# Side-chain swaps in an antibody against a Paraburkholderia HPr protein

The target is an HPr family phosphocarrier protein from Paraburkholderia, and the binder is an antibody Fv.

Target sequence: MVVMEGWVEVDRRWGRPGYEPTTVACIASGFVSEIVCFANGRFVNGKDAMSVMSLRVRPGTEVRIVATGPDEAAAVQAVCEVLGPQRAAADVYRQTC

Starting design: VH: QVQLQESGPGLVKPSETLSLTCTVSGFSVTSDSSHWVRQAPGKGLEWLGVIFPDGETEYNTPFTSRLTISVDTSKNQFSLKLSSVTAADTAVYYCARLDWDDNFHWGQGTLVTVSS VL: EIVLTQSPDFQSVTPKEKVTITCRASQSALFIVHWYQQKPDQSPKLLIKHAAVLLSGIPSRFSGSGSGTDFTLTINSLEAEDAATYYCQQLFETPYTFGQGTKLEIK

Here is the predicted structure of the unmutated complex.
């Protein structure tokens, strides 16, 4: 079994509505794959908003995304997009969250 | 090439405090989480605790009242103190770090014997 | 607290045979499980991270699988040098517990 990995630097908008742990967990929960976020020496379940909050990431924090499952590549891409400065699909969050 | 090296007394008297230091080379001690693990002779591995880059600590349940892990950034070291030791604390003590790639790096280990 | 239980505790194995070691978690660790090999008087050596990712320099006869609560380390064709004690560790939530170990010996 192979895992898919990516990393992203947390965008400066982190902490604003639509740029918070609940947004990450909501988007991650749309994938079948298991998704883990790694930052600040900790692993957390990317589908659990409380766990994502416990990472205590700030703008500029480097986060590593690791996923395993049938949709792992799309999962990594989506979570990196939610966290990062190249986020383009803001409306997706309102529709699914 | 050694990145983690434990140091400290190999013999500690019962009821006293076991004190060990891990010297980190090649990396900042604060860049990764820093762990202590021990192994009693002939027994399995036992995780003791961690200090995270932000200074927060977590200890294994049996050790919450006796264990302190701390960092000295000026010396690039982290330390273990285990108070009120008994013979049951005789073990090889390993320092370790969990790096950015999720690799768990081990020191060479140091035997600490608790005896009168 | 996630308790890891390995099986078997001990196994005597003929060279070239396939060896399977299991690690069962009391609750989900997702896939954040590492496997270690430890030989006498040595530090543990990381073989596999994230249940299935083989570290550089580890022979391809080693493989890992599993997620959630059930994890497996496999040695497809045992070599004499593989005689050692093997541990799983979960790094998903503190305390970062180890399994009790599996000792492999060569017949």
């Amino acid at each position: 079994m192979v895992v898919m990995e990516g990393w992203v630097e947390v965008d400066r908008r982190w902490g604003r509505p639509g740029y918070e742990p609940t947004t990450v967990a909501c988007i991650a929960s749309g994938f079948v794959s298991e998704i883990v976020c790694f930052a600040n020496g900790r692993f957390v379940n990317g589908k659990d908003a409380m766990s994502v909050m416990s990472l205590r990431v700030r703008p500029g924090t480097e986060v590593r995304i690791v996923a395993t499952g049938p949709d792992e590549a799309a999962a990594v891409q989506a979570v990196c997009e939610v966290l990062g400065p190249q986020r383009a699909a803001a409306d997706v969050y309102r529709q699914t969250c | 090439q050694v990145q983690l090296q434990e140091s400290g007394p190999g013999l500690v008297k019962p009821s006293e405090t076991l004190s060990l230091t891990c010297t980190v080379s090649g990396f900042s001690v604060t860049s990764d989480s820093s762990h202590w693990v021990r192994q009693a002779p002939g027994k399995g591995l036992e995780w003791l605790g961690v200090i995270f880059p932000d200074g927060e600590t977590e200890y294994n349940t049996p050790f919450t009242s006796r264990l302190t892990i701390s960092v000295d950034t000026s010396k690039n070291q982290f330390s273990l103190k285990l108070s009120s030791v008994t013979a049951a604390d005789t073990a090889v003590y390993y320092c370790a770090r969990l790096d950015w790639d999720d690799n768990f790096h081990w020191g060479q280990g140091t035997l600490v014997t608790v005896s009168s | 607290e996630i308790v890891l239980t390995q099986s078997p505790d001990f196994q005597s194995v003929t060279p070239k045979e396939k060896v399977t070691i299991t690690c069962r978690a009391s609750q989900s660790a997702l896939f954040i499980v590492h496997w270690y090999q430890q030989k006498p008087d040595q530090s543990p050596k990381l073989l596999i991270k994230h249940a299935a990712v083989l570290l550089s320099g580890i022979p391809s006869r080693f493989s890992g699988s599993g997620s959630g609560t059930d994890f497996t380390l496999t040695i497809n064709s045992l070599e004499a040098e593989d005689a050692a004690t093997y541990y799983c560790q979960q790094l998903f939530e503190t305390p970062y517990t180890f399994g009790q170990g599996t000792k492999l010996e060569i017949k």

The site lies mostly on the target's strands, where Val36, Phe38, Phe43 and Val66 offer nonpolar surface alongside charged Glu34, Arg42, Glu62 and Arg64. Loop residues, including Met1, Gly41 and Arg56, also take part.

Antibody residues are marked HC (heavy chain) or LC (light chain) and numbered sequentially along each chain; unmarked residues belong to the target. Each candidate is built on and compared with the baseline, the best design up to that point. All structures, and all gains, losses and unchanged outcomes, are computed rather than measured.

## LC I32E

LC Ile32, in CDR-L1, rests against the target's Val36 and Phe43. With glutamate in its place, predicted affinity is lower. The candidate cannot be placed reliably on the target, so its contacts are unknown, but burying a charge against two nonpolar side chains is probably costly.

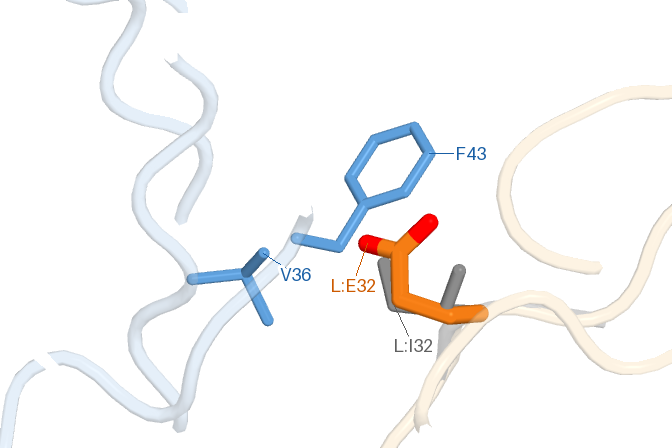
LC I32E beside target Val36 and Phe43, with the old side chain gray, the new one orange and target residues blue. Here and below, any dashes link polar atoms that lie close in one sampled model; the description keeps to bonds found in a majority of the models.

## LC L91Q

This swap puts glutamine in place of LC Leu91, a CDR-L3 residue that also touches Phe43. It is predicted to diminish binding sharply. No dependable model of the complex emerges, though a polar amide is plausibly a poor substitute for leucine against an aromatic ring.

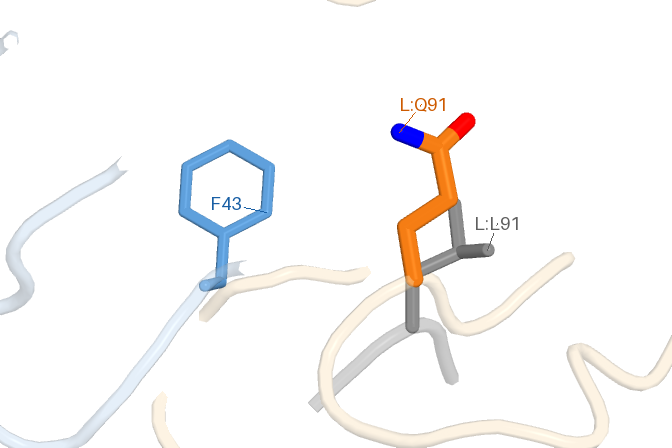
LC L91Q with target Phe43.

## HC F52E

In CDR-H2, HC Phe52 lies against Gly41 and Arg42. Changing it to glutamate leaves predicted affinity much lower, and the binding geometry uncertain. An acid near arginine can look attractive, but this position seems to need a broad ring to cover the glycine backbone and its neighbor.

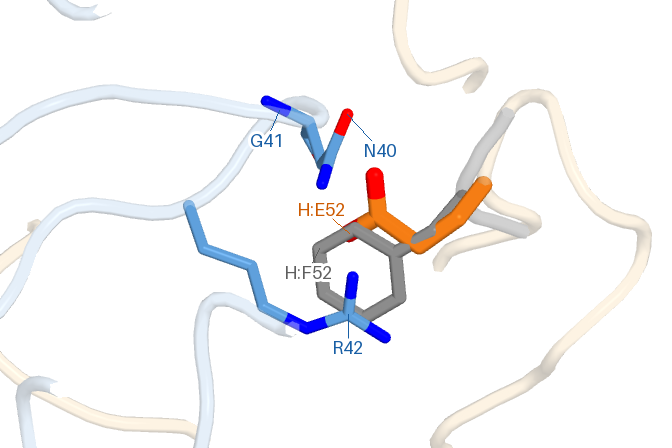
HC F52E, overlaid on the earlier design's pose, with target Asn40, Gly41 and Arg42.

## HC W100S / LC A52S

Serines replace both HC Trp100, which contacts Phe38, Glu62 and Arg64 from CDR-H3, and LC Ala52, which touches Met1. The pair is predicted to diminish binding, so the starting design remains the baseline.

HC Ser100 keeps a backbone hydrogen bond to Arg64 but none of the ring's packing, while LC Ser52 still meets Met1. The lost packing is the likelier cause, although neither swap is tested alone.

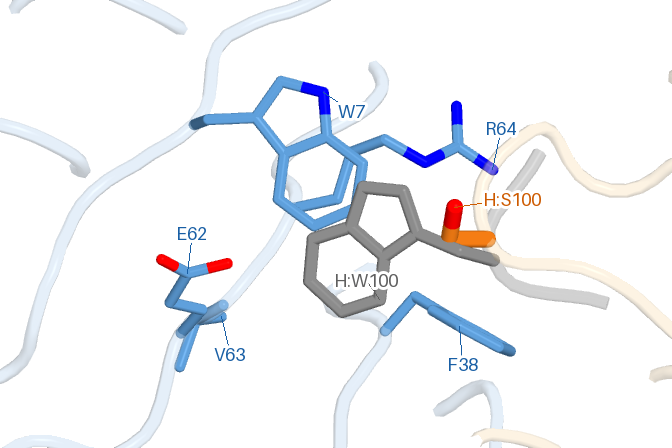
HC W100S with target Trp7, Phe38, Glu62, Val63 and Arg64.

## LC F92L

LC Phe92, in CDR-L3, leans on Val44 and Asn45. Leucine here is predicted to boost binding, and the swap enters the baseline.

The leucine only grazes Phe43, Val44 and Asn45. Elsewhere, HC Ser33 gains a hydrogen bond to the Gly41 backbone and HC Pro53 reaches the same glycine, while LC Leu30 leaves Val36. Less bulk may let the heavy chain settle more favorably.

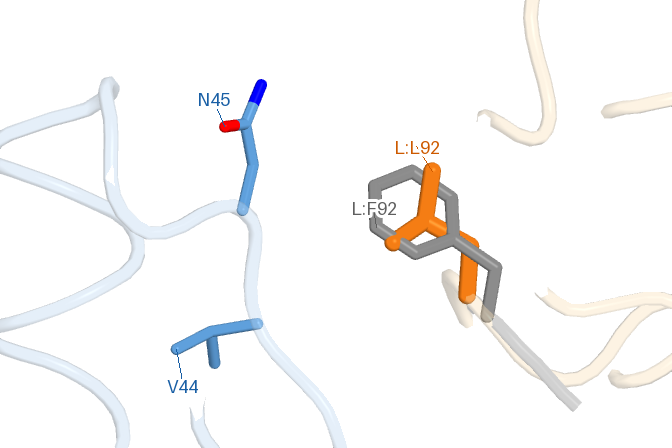
LC F92L with target Val44 and Asn45.

## LC F31Q

The ring of LC Phe31, in CDR-L1, spans Val3, Glu34, Val36, Val66 and Thr68. When it becomes glutamine, predicted affinity is lower. The amide makes a hydrogen bond to Thr68, which apparently cannot repay the loss of cover over the valines.

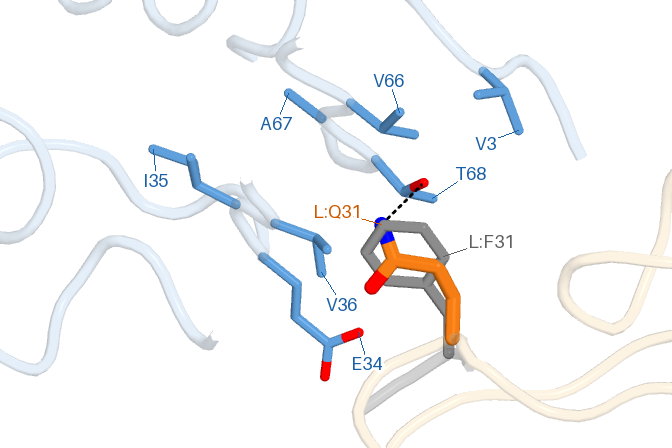
LC F31Q among target Val3, Glu34, Val36, Val66 and Thr68.

## HC S33N / HC D99F

HC Ser33, the CDR-H1 residue bonded to the Gly41 backbone, becomes asparagine, and HC Asp99, which just brushes Phe38, becomes phenylalanine. Predicted affinity is essentially unchanged, and neither swap is kept.

Asparagine preserves the hydrogen bond, and the new ring sits against Phe38. Nearby contacts rearrange, with HC Trp100 gaining Phe43 as HC Leu98 loses it, so gains and losses may cancel.

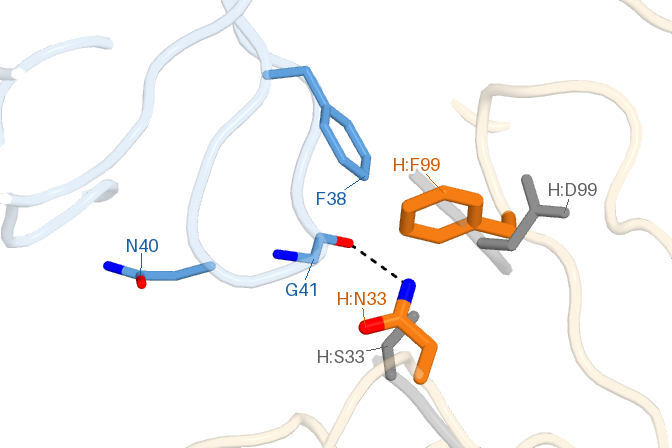
HC S33N / HC D99F with target Phe38, Asn40 and Gly41.

## HC S33L / HC W100N

Here leucine replaces HC Ser33 beside Gly41, and asparagine replaces HC Trp100, which in this baseline touches Trp7, Phe38, Glu62, Val63 and Arg64. Predicted affinity is far lower, with no trustworthy arrangement to inspect. Removing a hydrogen-bonding hydroxyl and a large packing surface could both hurt, but their shares cannot be separated.

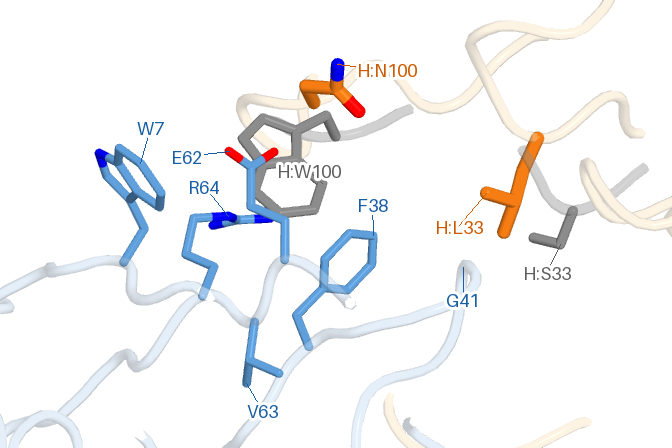
HC S33L / HC W100N with target Trp7, Phe38, Gly41, Glu62 and Arg64.

## LC F31P

Proline now takes the place of LC Phe31 over the patch around Val36 and Val66. This is predicted to diminish binding greatly.

Proline touches only Thr68, and new contacts elsewhere, including a salt bridge from HC Asp101 to Arg64, do not compensate. As with glutamine, uncovering the valines is the likely problem, and proline may also constrain the loop's backbone.

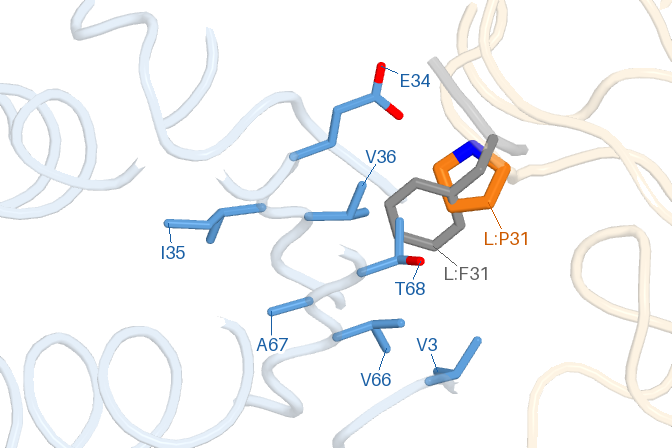
LC F31P among target Val3, Glu34, Val36, Val66 and Thr68.

## HC F52W / HC L98Y

Two side chains grow: HC Phe52, on Gly41 and Arg42, becomes tryptophan, and HC Leu98, on Phe38 and Phe43, becomes tyrosine. Predicted affinity stays about level, and the baseline stands.

Both rings keep their predecessors' partners, while Arg42 trades its salt bridge with HC Glu56 for one with HC Glu58. Read alongside HC F52E, this suggests that aromatic character matters more at that position than exact size.

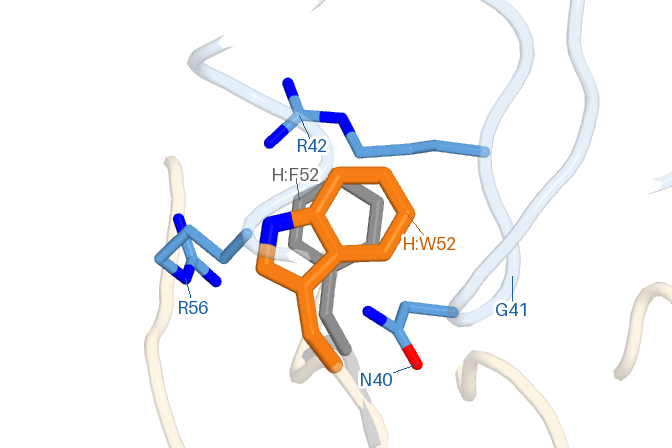
HC F52W with target Asn40, Gly41, Arg42 and Arg56.

## HC D54S / LC Y96R

HC Asp54 forms a salt bridge with Arg56, and LC Tyr96 skims Arg42. Swapping them for serine and arginine, respectively, has little effect on predicted binding, and the pair is not carried forward.

The serine makes no lasting contact. LC Arg96 bonds to the Gly41 backbone as HC Ser33 lets go of it, and HC Glu58 pairs with Arg42, which looks like an even exchange of polar contacts.

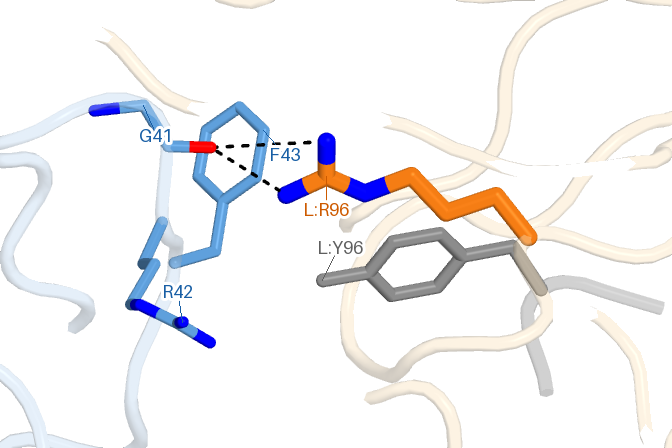
LC Y96R with target Gly41, Arg42 and Phe43.

## HC S33H / LC A52V

This candidate puts histidine at HC Ser33, next to Gly41, and valine at LC Ala52, next to Met1. Its predicted affinity is much lower. The modelled complex is too uncertain to explain why; either larger side chain might crowd its neighbor.

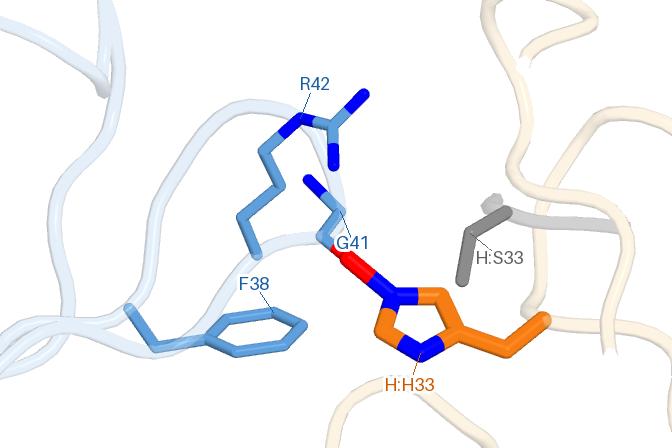
HC S33H with target Phe38, Gly41 and Arg42.

## HC W100R / HC D102V

Within CDR-H3, arginine replaces HC Trp100, whose partners include Phe38 and Glu62. Valine replaces HC Asp102, which touches Phe43 and forms a salt bridge with Arg64. Together they are predicted to boost binding, and both join the baseline.

HC Arg100 makes a salt bridge with Glu62 and retains the backbone bond to Arg64. HC Val102 covers Phe38 and Phe43, while HC Asp101 takes over the pairing with Arg64. Unlike serine or asparagine, arginine offers a charge pair in return for the lost ring. The loop seems better matched to the surface, though neither swap can be credited alone.

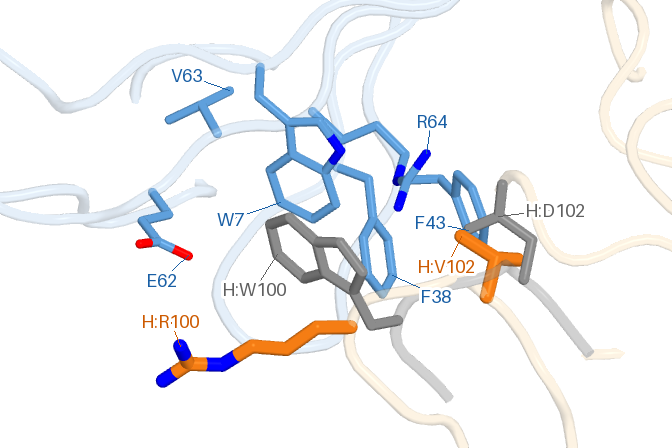
HC W100R / HC D102V with target Phe38, Phe43, Glu62 and Arg64.

## HC T57I / HC V102M

HC Thr57, a CDR-H2 residue with no persistent target contact, becomes isoleucine, and HC Val102, on Phe38 and Phe43, becomes methionine. Predicted affinity is higher, making this candidate the baseline.

Methionine keeps both phenylalanines and extends to Arg64 and Val66, and HC Ser33 regains the bond to Gly41 that it lost in the previous step. The longer, flexible side chain is a plausible cause. HC Ile57 remains off the target, but an indirect contribution cannot be excluded.

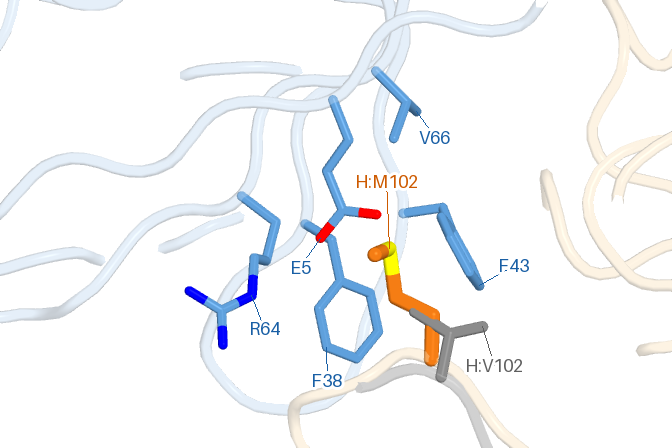
HC V102M with target Glu5, Phe38, Phe43, Arg64 and Val66.

## LC I32W

LC Ile32, still against Val36 and Phe43, is exchanged for tryptophan. The swap is predicted to diminish binding severely.

The ring keeps both partners and adds Val66, yet HC Ser33 loses Gly41 and LC Leu30 loses Val36. Its bulk probably shifts the antibody, so that touching more locally costs fit elsewhere.

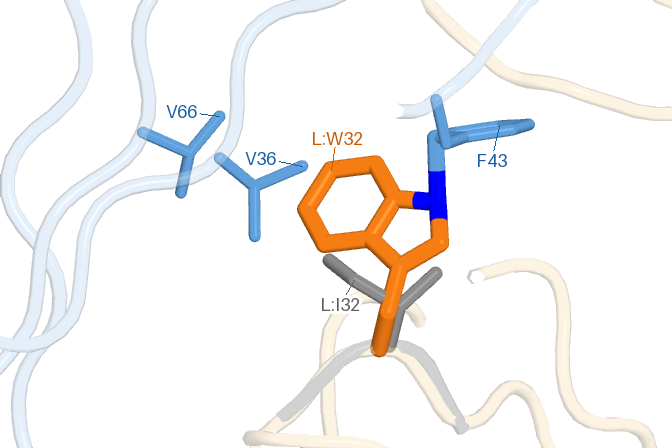
LC I32W with target Val36, Phe43 and Val66.

## HC L98W / LC L30Y

Tryptophan replaces HC Leu98, on Phe38 and Phe43, and tyrosine replaces LC Leu30, on Glu34, Val36 and Asn45. Predicted affinity comes out far lower.

Both rings retain those partners, and the tyrosine adds hydrogen bonds to Asn45 and the Ile35 backbone. Light-chain contacts with Met1 and Val3 disappear. Crowding is possible, but the contacts do not explain so large a drop.

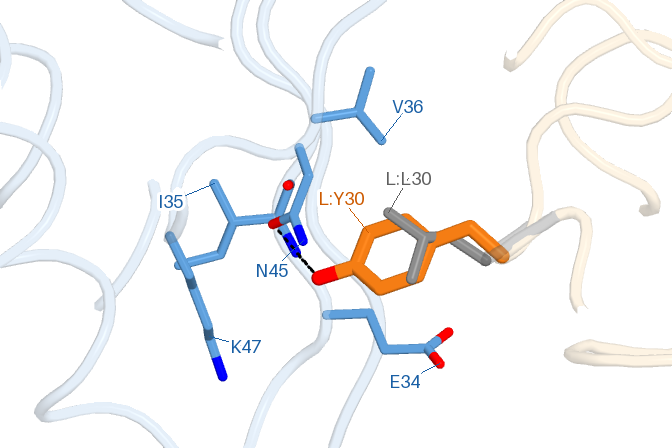
LC L30Y with target Glu34, Ile35, Val36, Asn45 and Lys47.

## LC F92L / HC T57I / HC W100R / HC D102M

The best design overall carries these four swaps, with HC Met102 reached by way of valine. Its predicted affinity is much higher than the starting design's, and its interface is modelled with confidence.

Final design: VH: QVQLQESGPGLVKPSETLSLTCTVSGFSVTSDSSHWVRQAPGKGLEWLGVIFPDGEIEYNTPFTSRLTISVDTSKNQFSLKLSSVTAADTAVYYCARLDRDMNFHWGQGTLVTVSS VL: EIVLTQSPDFQSVTPKEKVTITCRASQSALFIVHWYQQKPDQSPKLLIKHAAVLLSGIPSRFSGSGSGTDFTLTINSLEAEDAATYYCQQLLETPYTFGQGTKLEIK

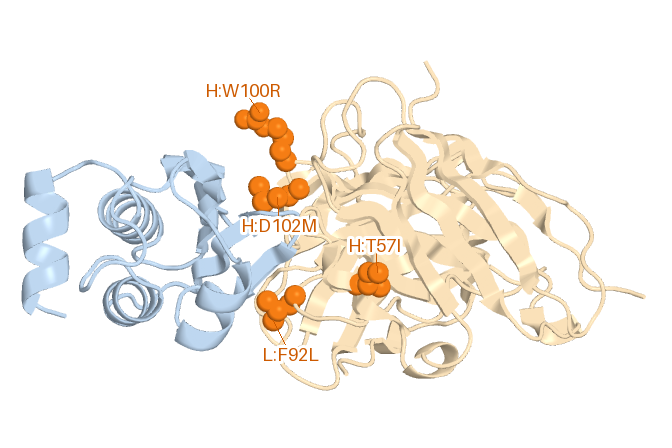
The final complex, with the target pale blue, the binder pale orange and side chains that differ from the start as orange spheres.

## What this target wants from a binder

The predictions favor aliphatic side chains over the target's Val36, Phe38 and Phe43, supplied by LC Ile32, LC Leu91, HC Leu98 and HC Met102. They favor aromatic rings at LC position 31, over the valines, and HC position 52, against Gly41 and Arg42. At LC position 92, leucine is preferred to phenylalanine.

Around this nonpolar center, the favored design matches charges: HC Arg100 with Glu62, HC Asp101 with Arg64, and CDR-H2 acids with Arg42 and Arg56. A small hydrogen-bonding residue, serine or asparagine, appears to suit HC position 33 beside Gly41, though that evidence comes from paired swaps.

The models argue against polar replacements at LC positions 31, 32 and 91, glutamate at HC position 52, proline at LC position 31 and tryptophan at LC position 32. Short polar residues at HC position 100 also look unfavorable. Added contacts alone do not ensure higher predicted affinity, so each swap is best judged by its effect on the whole interface.